The target is a 5-formyltetrahydrofolate cyclo-ligase from Pseudomonadota: MLKSELRKKILKIRKKFNTKNIQLNFKQIVKILKKEKITNQIMIGGYYPVNFEIDDLTLLRKFKKNKFNISLPIIKKNFQMDFYSWSFSEPLKINKYGIPEPEAKNIVYPDVLLIPLVAFDKNLNRLGYGGGYYDRLIEKLSKKKNIIKIGLAFSIQEIDKVPTNMYDKKLDYIVTNKNIIK

The starting design is a helical minibinder of 71 residues: MSFDEEEAEFLRRKGPLPKNMSPSTRQYFYIFVDYARSDDPKEKRIARILRRFLSGKIDRETFARLVRKVN

Backbone model:
């Protein structure tokens, strides 16, 4: 099955499923971070959920309450993204794609990425939306520092095998509403 | 000021919320409130599109398309 056909199939299923109010387990994610010996200045890079993605904003709020720094991306040219610090007490603006984004004041380099995806498998492969944004971001950030890559998904987004090529970047963990894959 | 106090003050400036919004939908509503109060004609136009989106009259794809036309 082509990646585009697989995306269509899974996105349709997720759209129907995303009507549930599902929360990810914050404490389990903090345990992951502690095992990875992340520095004292922990910057969490989240995402603004669109297209029925699992909502990470509750996690980001809990991270902020627990003295972690949080950030959101601004989409740039050529499928690039930069991350900027943000708090829930600061405004967001709508970009030209209709996506909320922070003000471009304080560029940051996350230590932990919360990564949206269309599908994943037990081997920590992910199927993205086709633009390669996170693959490019991971490559860029990895040149600067060690980063922890955590995919966030509904358990129904699991498939037997994600089609991959040599440029696709694996995740370190996948956290779903049911389990953690590592 | 604590994070909770800062957020509470920010929310008071936005006014009362419609019931039972998801966290992501709340942020769109906050943007709507800011844009509706703005003197910028582009932001006012986007506020009208946001109201249609938040009320369920248009879907995400249509919302994105209309926003792109404003810019």
């Amino acid at each position: 099955m082509l990646k585009s056909e697989l995306r269509k199939k899974i996105l349709k299923i997720r759209k129907k499923f995303n009507t549930k109010n599902i929360q990810l387990n914050f404490k389990q994610i903090v345990k992951i971070l502690k095992k990875e010996k992340i520095t004292n200045q922990i910057m969490i890079g989240g995402y603004y959920p669109v297209n029925f993605e699992i909502d990470d904003l509750t996690l980001l709020r809990k991270f902020k309450k627990n003295k972690f720094n949080i950030s959101l991306p601004i989409i740039k040219k050529n499928f690039q993204m930069d991350f900027y610090s943000w708090s829930f007490s600061e405004p967001l603006k709508i970009n030209k794609y209709g996506i909320p984004e922070p003000e471009a004041k304080n560029i940051v380099y996350p230590d932990v990425l919360l990564i949206p995806l269309v599908a994943f498998d037990k081997n920590l492969n992910r199927l993205g939306y086709g633009g390669g944004y996170y693959d490019r971001l991971i490559e860029k950030l990895s040149k600067k520092k060690n980063i922890i890559k955590i995919g966030l998904a509904f358990s129904i987004q699991e498939i037997d095998k994600v089609p991959t090529n040599m440029y696709d970047k694996k995740l370190d963990y996948i956290v779903t509403n049911k389990n953690i894959i590592k | 000021m604590s994070f909770d106090e800062e957020e509470a003050e920010f929310l008071r400036r936005k006014g009362p919320l419609p019931k039972n919004m998801s966290p992501s939908t709340r942020q769109y509503f906050y943007i709507f409130v800011d844009y509706a109060r703005s003197d910028d004609p582009k932001e006012k136009r986007i506020a009208r599109i946001l109201r249609r989106f938040l009320s369920g009259k248009i879907d995400r794809e249509t919302f994105a398309r209309l926003v792109r036309k404003v810019n």

The site centers on two stretches of the target. One is a loop region carrying Tyr48, Pro49, Val50, Asn51 and Asp55. The other runs from Pro91 to Pro100, through two strands and the turn between them. It offers the nonpolar side chains of Leu92, Ile94 and Pro100, the positive charges of Lys93 and Lys96, and backbone groups available for hydrogen bonding.

The binder's second helix lies across both stretches, presenting Pro23, Ser24, Gln27, Tyr28, Ile31 and Tyr35. Its third helix supplies Glu43, which pairs with target Lys93, and its fourth runs past target Lys96, Tyr97 and Gly98. Its first helix meets a neighboring patch that includes target Arg61 and Phe88.

All structures and outcomes here are a model's predictions about the interface, and none comes from an experiment. Each trial alters the running best, initially the starting design, and is compared with it.

Trial 1 makes the change Tyr28Asn, and the design ranks lower. The binder's tyrosine rests against target Tyr48, Ile94 and Pro100 and hydrogen bonds to the backbone of Gly98, bridging the two stretches. Asparagine reaches only target Tyr48. Hydrogen bonds there and added packing elsewhere apparently cannot replace the bridge, so Tyr28 stays.

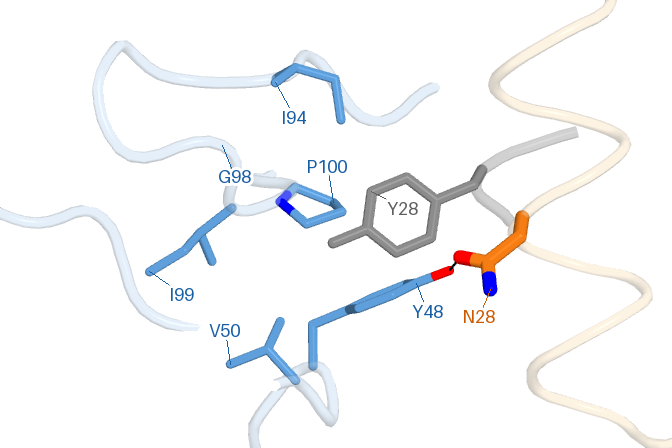
Tyr28Asn near target Tyr48, Ile94, Gly98 and Pro100, with the old side chain in gray, the new one in orange and target residues in blue. In every panel, a dashed line is a polar contact in that particular model; the discussion ignores those that don't recur across predictions.

Trial 2, Leu50Ile/Arg60Asp, brings a large predicted loss. In the running best, binder Leu50 only grazes target Ile94, while binder Arg60 hydrogen bonds to the backbone of target Tyr97 and Gly98. The variant cannot be placed reliably, so its contacts are unknown. A short, negative aspartate may suit that turn poorly, or isoleucine may disturb the binder's own packing, but the pair cannot be separated.

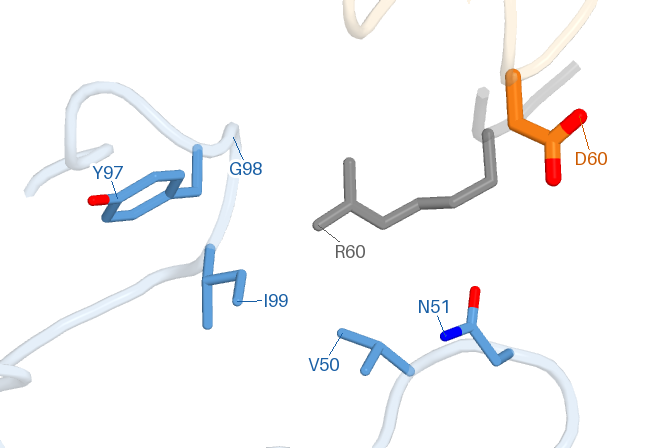
Arg60Asp, with the variant laid onto the earlier design's pose, near target Val50, Asn51, Tyr97 and Gly98.

With Glu43Asp/Ala64Trp in trial 3, predicted binding is much weaker. Binder Glu43 forms the salt bridge to target Lys93, and binder Ala64 sits at the fringe of target Lys96 and Tyr97. No dependable arrangement emerges for the variant. Aspartate keeps the charge with less reach, and tryptophan needs far more room than alanine, so either could be responsible.

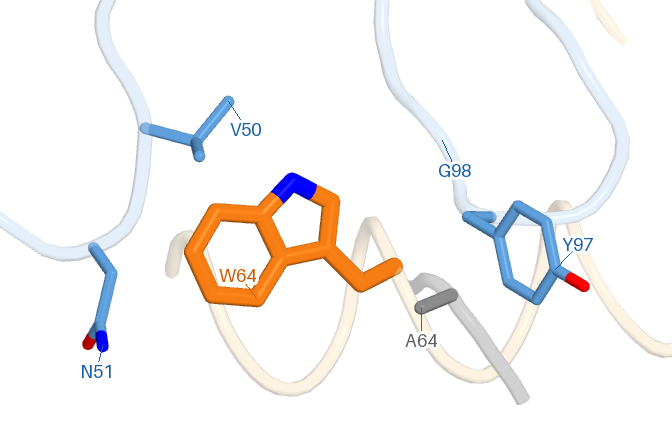
Ala64Trp beside target Val50, Asn51, Tyr97 and Gly98.

Trial 4 combines Pro23Asn/Tyr35Leu and ranks far lower. Before the changes, binder Pro23 lies against target Asp55 and Leu57, and binder Tyr35 covers target Lys93 and Ile94 while hydrogen bonding to the Ile94 backbone. Afterward the binder's position is uncertain. A leucine side chain cannot make that bond, but both ends of the helix's contact surface change together, and neither alone can take the blame.

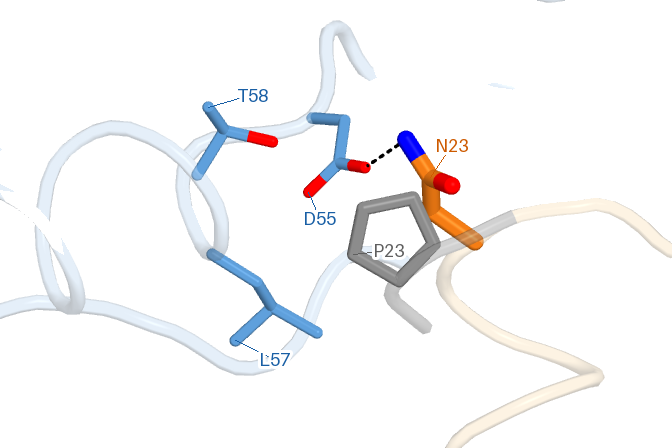
Pro23Asn with target Asp55, Leu57 and Thr58.

In trial 5, Ile31Met gives a large predicted loss. Methionine touches the same target residues as isoleucine: Leu92, Ile94 and Pro100. However, the binder shifts, its Pro23 leaves target Leu57, and its Arg60 loses the hydrogen bonds to target Tyr97 and Gly98. The compact, branched isoleucine probably seats the helix in a way that a longer, flexible chain does not, even though both are hydrophobic.

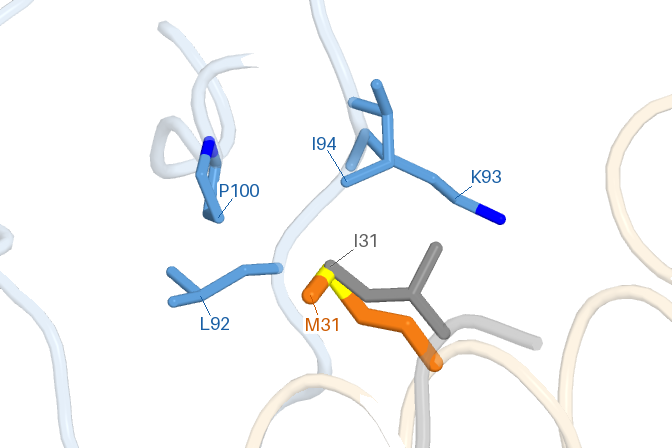
Ile31Met among target Leu92, Lys93, Ile94 and Pro100.

Trial 6 is Val67Phe, and predicted binding is weaker. Valine fits against target Ile94, Lys96 and Gly98, whereas phenylalanine keeps only Ile94. Binder Arg60 and Phe63 find new contacts, but the salt bridge to target Lys93 disappears, as do the hydrogen bonds from binder Tyr35 to target Ile94 and from binder Arg60 to target Gly98. The ring seems to fit this spot poorly. The starting design remains the running best.

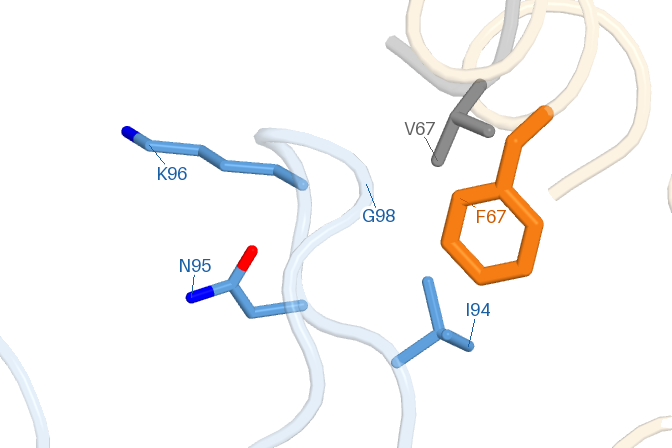
Val67Phe next to target Ile94, Asn95, Lys96 and Gly98.

Trial 7 introduces Gln27Gly, which ranks higher. Glutamine lies against target Tyr48, Trp86 and Leu92, while glycine hardly reaches even Tyr48. In exchange, binder Tyr28 gains a backbone hydrogen bond to target Tyr48, and binder Arg60 meets target Val50. Removing the side chain plausibly lets the helix settle against the target loop, enough to outweigh glycine's usual cost in a helix. Gly27 is carried forward in the new running best.

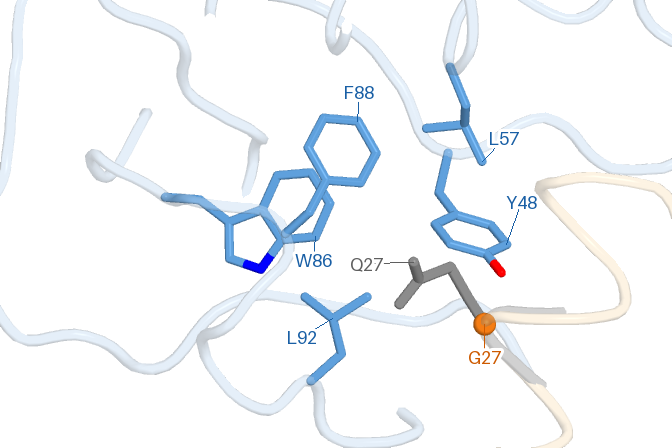
Gln27Gly facing target Tyr48, Leu57, Trp86, Phe88 and Leu92.

Asp34Arg, in trial 8, leaves the ranking about level. Aspartate only brushes target Pro91, whereas arginine lies against it and hydrogen bonds to the backbone of target Leu92. The added contacts bring no clear benefit, perhaps because holding a flexible side chain in place costs about as much as it returns. The change is not kept.

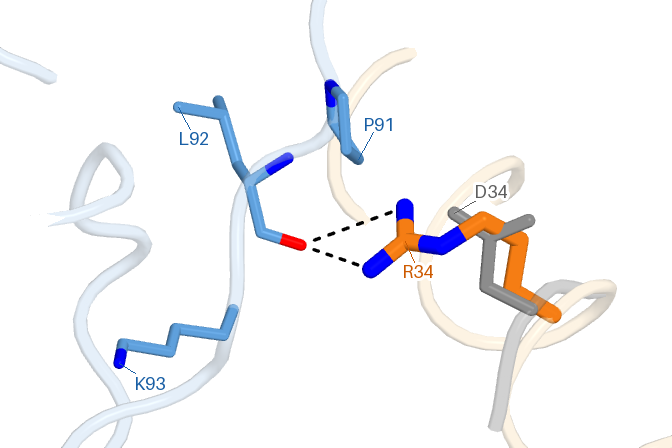
Asp34Arg alongside target Pro91, Leu92 and Lys93.

Trial 9 makes the change Tyr35Glu, and predicted binding is far weaker. The ring that covers target Lys93 and Ile94 is removed, along with the hydroxyl available to the Ile94 backbone, and the variant has no trustworthy placement. A negative charge might look attractive beside a lysine, but it appears to be no substitute for tyrosine here.

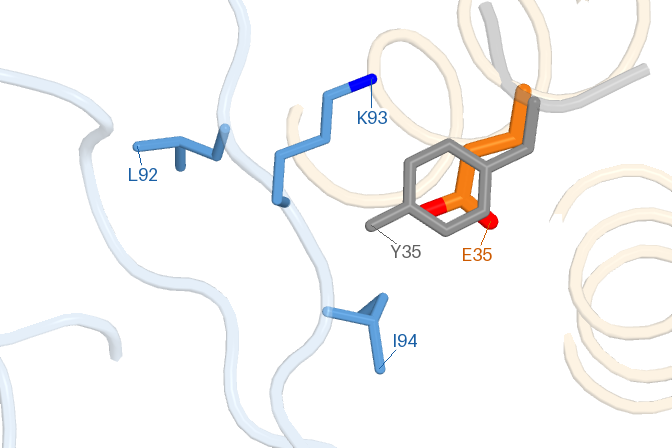
Tyr35Glu near target Leu92, Lys93 and Ile94.

Trial 10, Tyr35Trp, is also a large predicted loss. Tryptophan still covers target Lys93 and Ile94, but it lacks tyrosine's hydrogen bond to the backbone. Binder Glu43 also loses its salt bridge, and binder Val67 parts from target Ile94. An aromatic ring alone seems insufficient, which suggests that tyrosine's particular size and hydroxyl matter.

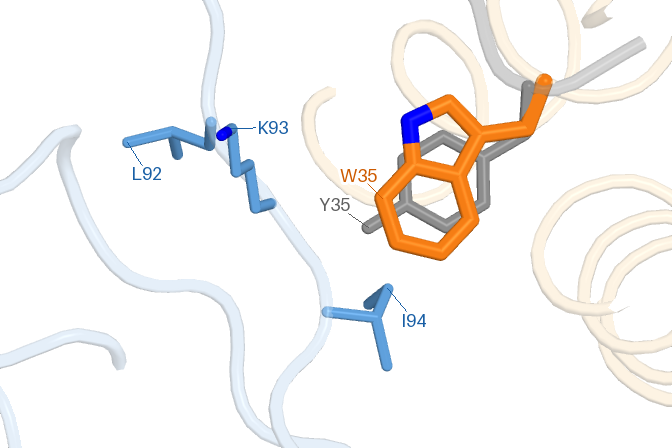
Tyr35Trp near target Leu92, Lys93 and Ile94.

In trial 11, Ser24Trp/Arg68Tyr leaves predicted binding essentially unchanged. Binder Trp24 retains serine's contacts with target Tyr48 and Pro49, reaches Leu57 and adds a hydrogen bond to the Pro49 backbone. Binder Tyr68 rests on target Lys96 and Tyr97, which arginine only skims. Against this, binder Pro23 leaves target Asp55, binder Tyr35 and Val67 lose their packing with target Ile94, and binder Arg26 approaches the like charge of target Arg61. These effects may cancel, and neither change is kept.

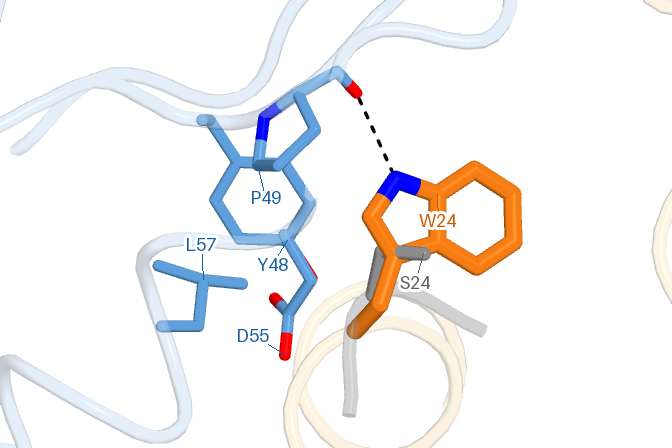
Ser24Trp with target Tyr48, Pro49, Asp55 and Leu57.

Trial 12, Arg60Gln/Arg68Gln, ranks about the same as the running best. Binder Gln60 stays against target Val50 but gives up arginine's hydrogen bond to Tyr97. Binder position 68 remains marginal, and binder Phe63 gains contact with target Ile94. Neither arginine appears essential, at least when both are replaced by a neutral, polar side chain. The running best stands.

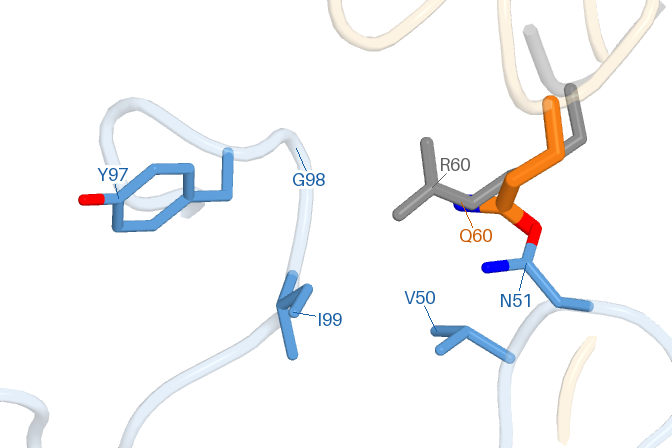
Arg60Gln beside target Val50, Asn51, Tyr97 and Gly98.

For trial 13 the changes are Val67Phe/Arg68Glu, and the result is a large predicted loss. Phenylalanine keeps valine's contacts with target Ile94 and Lys96 and adds Asn95, while glutamate scarcely meets Lys96. Binder Ser24 also gains hydrogen bonds to target Asp55. These contacts do not explain the loss, although trial 6 casts suspicion on the phenylalanine.

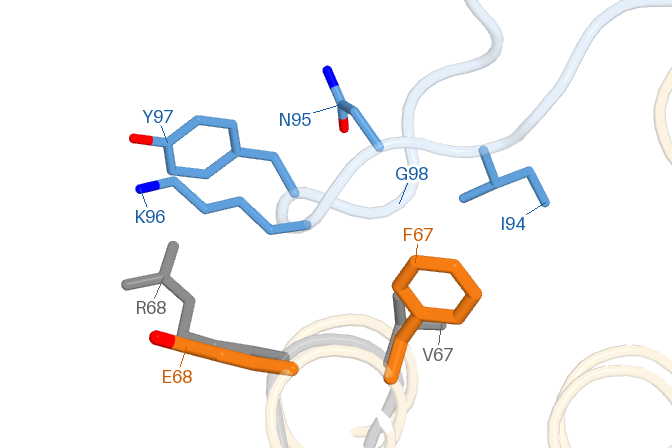
Val67Phe/Arg68Glu along target Ile94, Asn95, Lys96, Tyr97 and Gly98.

Trial 14 pairs Val67Phe/Arg68Gln and ranks far lower. Here phenylalanine touches target Ile94 but loses Lys96, whose backbone now hydrogen bonds to the glutamine. Binder Ser24 and Arg60 gain hydrogen bonds to target Asp55 and Asn51, respectively. Phe67 fares poorly alone and with either partner, so its bulk is the likeliest common cause, though a contribution from position 68 cannot be excluded.

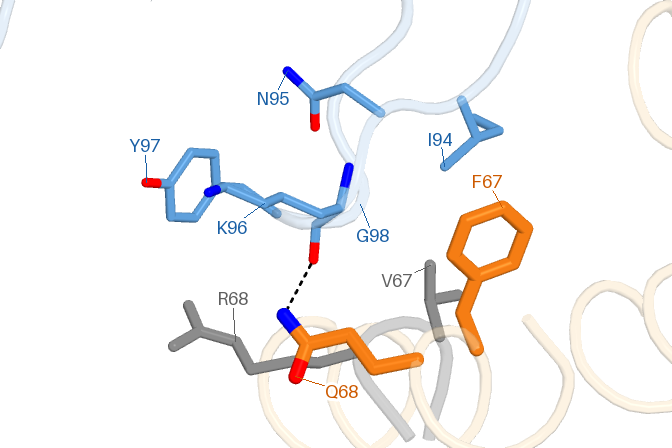
Val67Phe/Arg68Gln along target Ile94, Asn95, Lys96, Tyr97 and Gly98.

With Arg60Phe/Asn71Tyr in trial 15, predicted binding is stronger. Binder Phe60 gives up arginine's hydrogen bond to target Tyr97, but spreads from Val50 onto Asn51 and Gly98. At the binder's C terminus, asparagine is only just in reach of target Lys96, whereas tyrosine lies against Asn95 and Lys96 and hydrogen bonds to the Ile94 backbone. Both rings plausibly bury more surface around the target's turn, but their shares of the gain are unknown. Both join the running best.

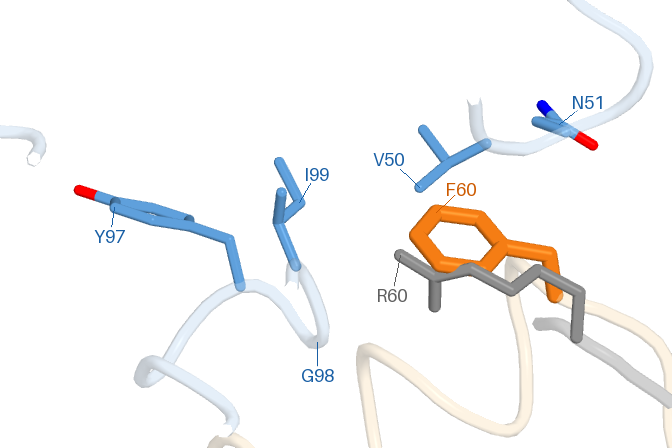
Arg60Phe beside target Val50, Asn51, Tyr97 and Gly98.

Trial 16, Lys44Arg, makes no appreciable difference to the ranking. Neither side chain holds a lasting contact with the target, and both are positive, so the interface probably senses little of the swap. The binder keeps Lys44.

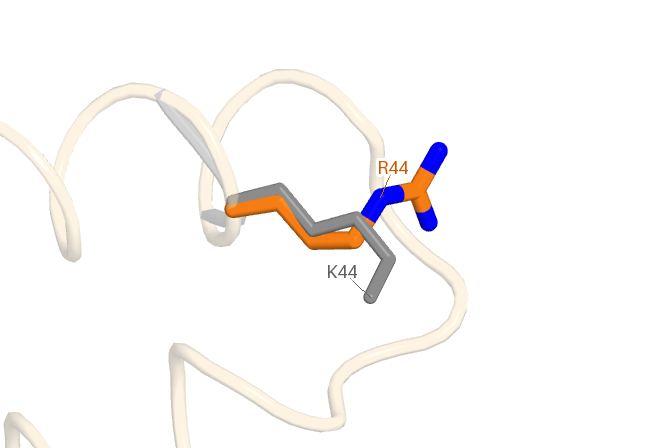
Lys44Arg on the binder, with no target residue close enough to be drawn.

The best design overall carries Gln27Gly/Arg60Phe/Asn71Tyr, ranks far higher than the start and has a confidently predicted interface: MSFDEEEAEFLRRKGPLPKNMSPSTRGYFYIFVDYARSDDPKEKRIARILRRFLSGKIDFETFARLVRKVY

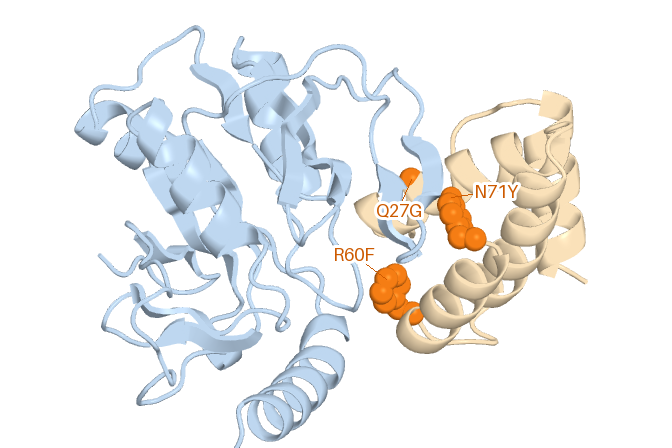
The whole final complex, with the target in pale blue, the binder in pale orange and the side chains that differ from the start as orange spheres.

The predictions favor a binder that covers the target's nonpolar patch at Leu92, Ile94 and Pro100 and hydrogen bonds to the backbone around it. The binder's second helix carries this interface. It is best served by tyrosine at 28 to bridge target Tyr48 and the strands, branched isoleucine at 31 to sit on the patch, and tyrosine at 35 to reach the target's Ile94 backbone. Glycine is preferred to glutamine at binder position 27, probably because it leaves room beside target Tyr48. Binder Pro23 and Ser24 meet the target loop and binder Glu43 pairs with target Lys93, though no trial isolates their importance.

Around the target's turn, the predictions favor a compact valine at binder position 67, flanked by phenylalanine at 60 and tyrosine at 71, the two rings being supported only as a pair. They are indifferent to the swaps tried at binder positions 34 and 44. They argue against asparagine at 28, methionine at 31, glutamate or tryptophan at 35, and phenylalanine at 67. Near target Ile94, a side chain's exact shape appears to count for more than added bulk or extra contacts.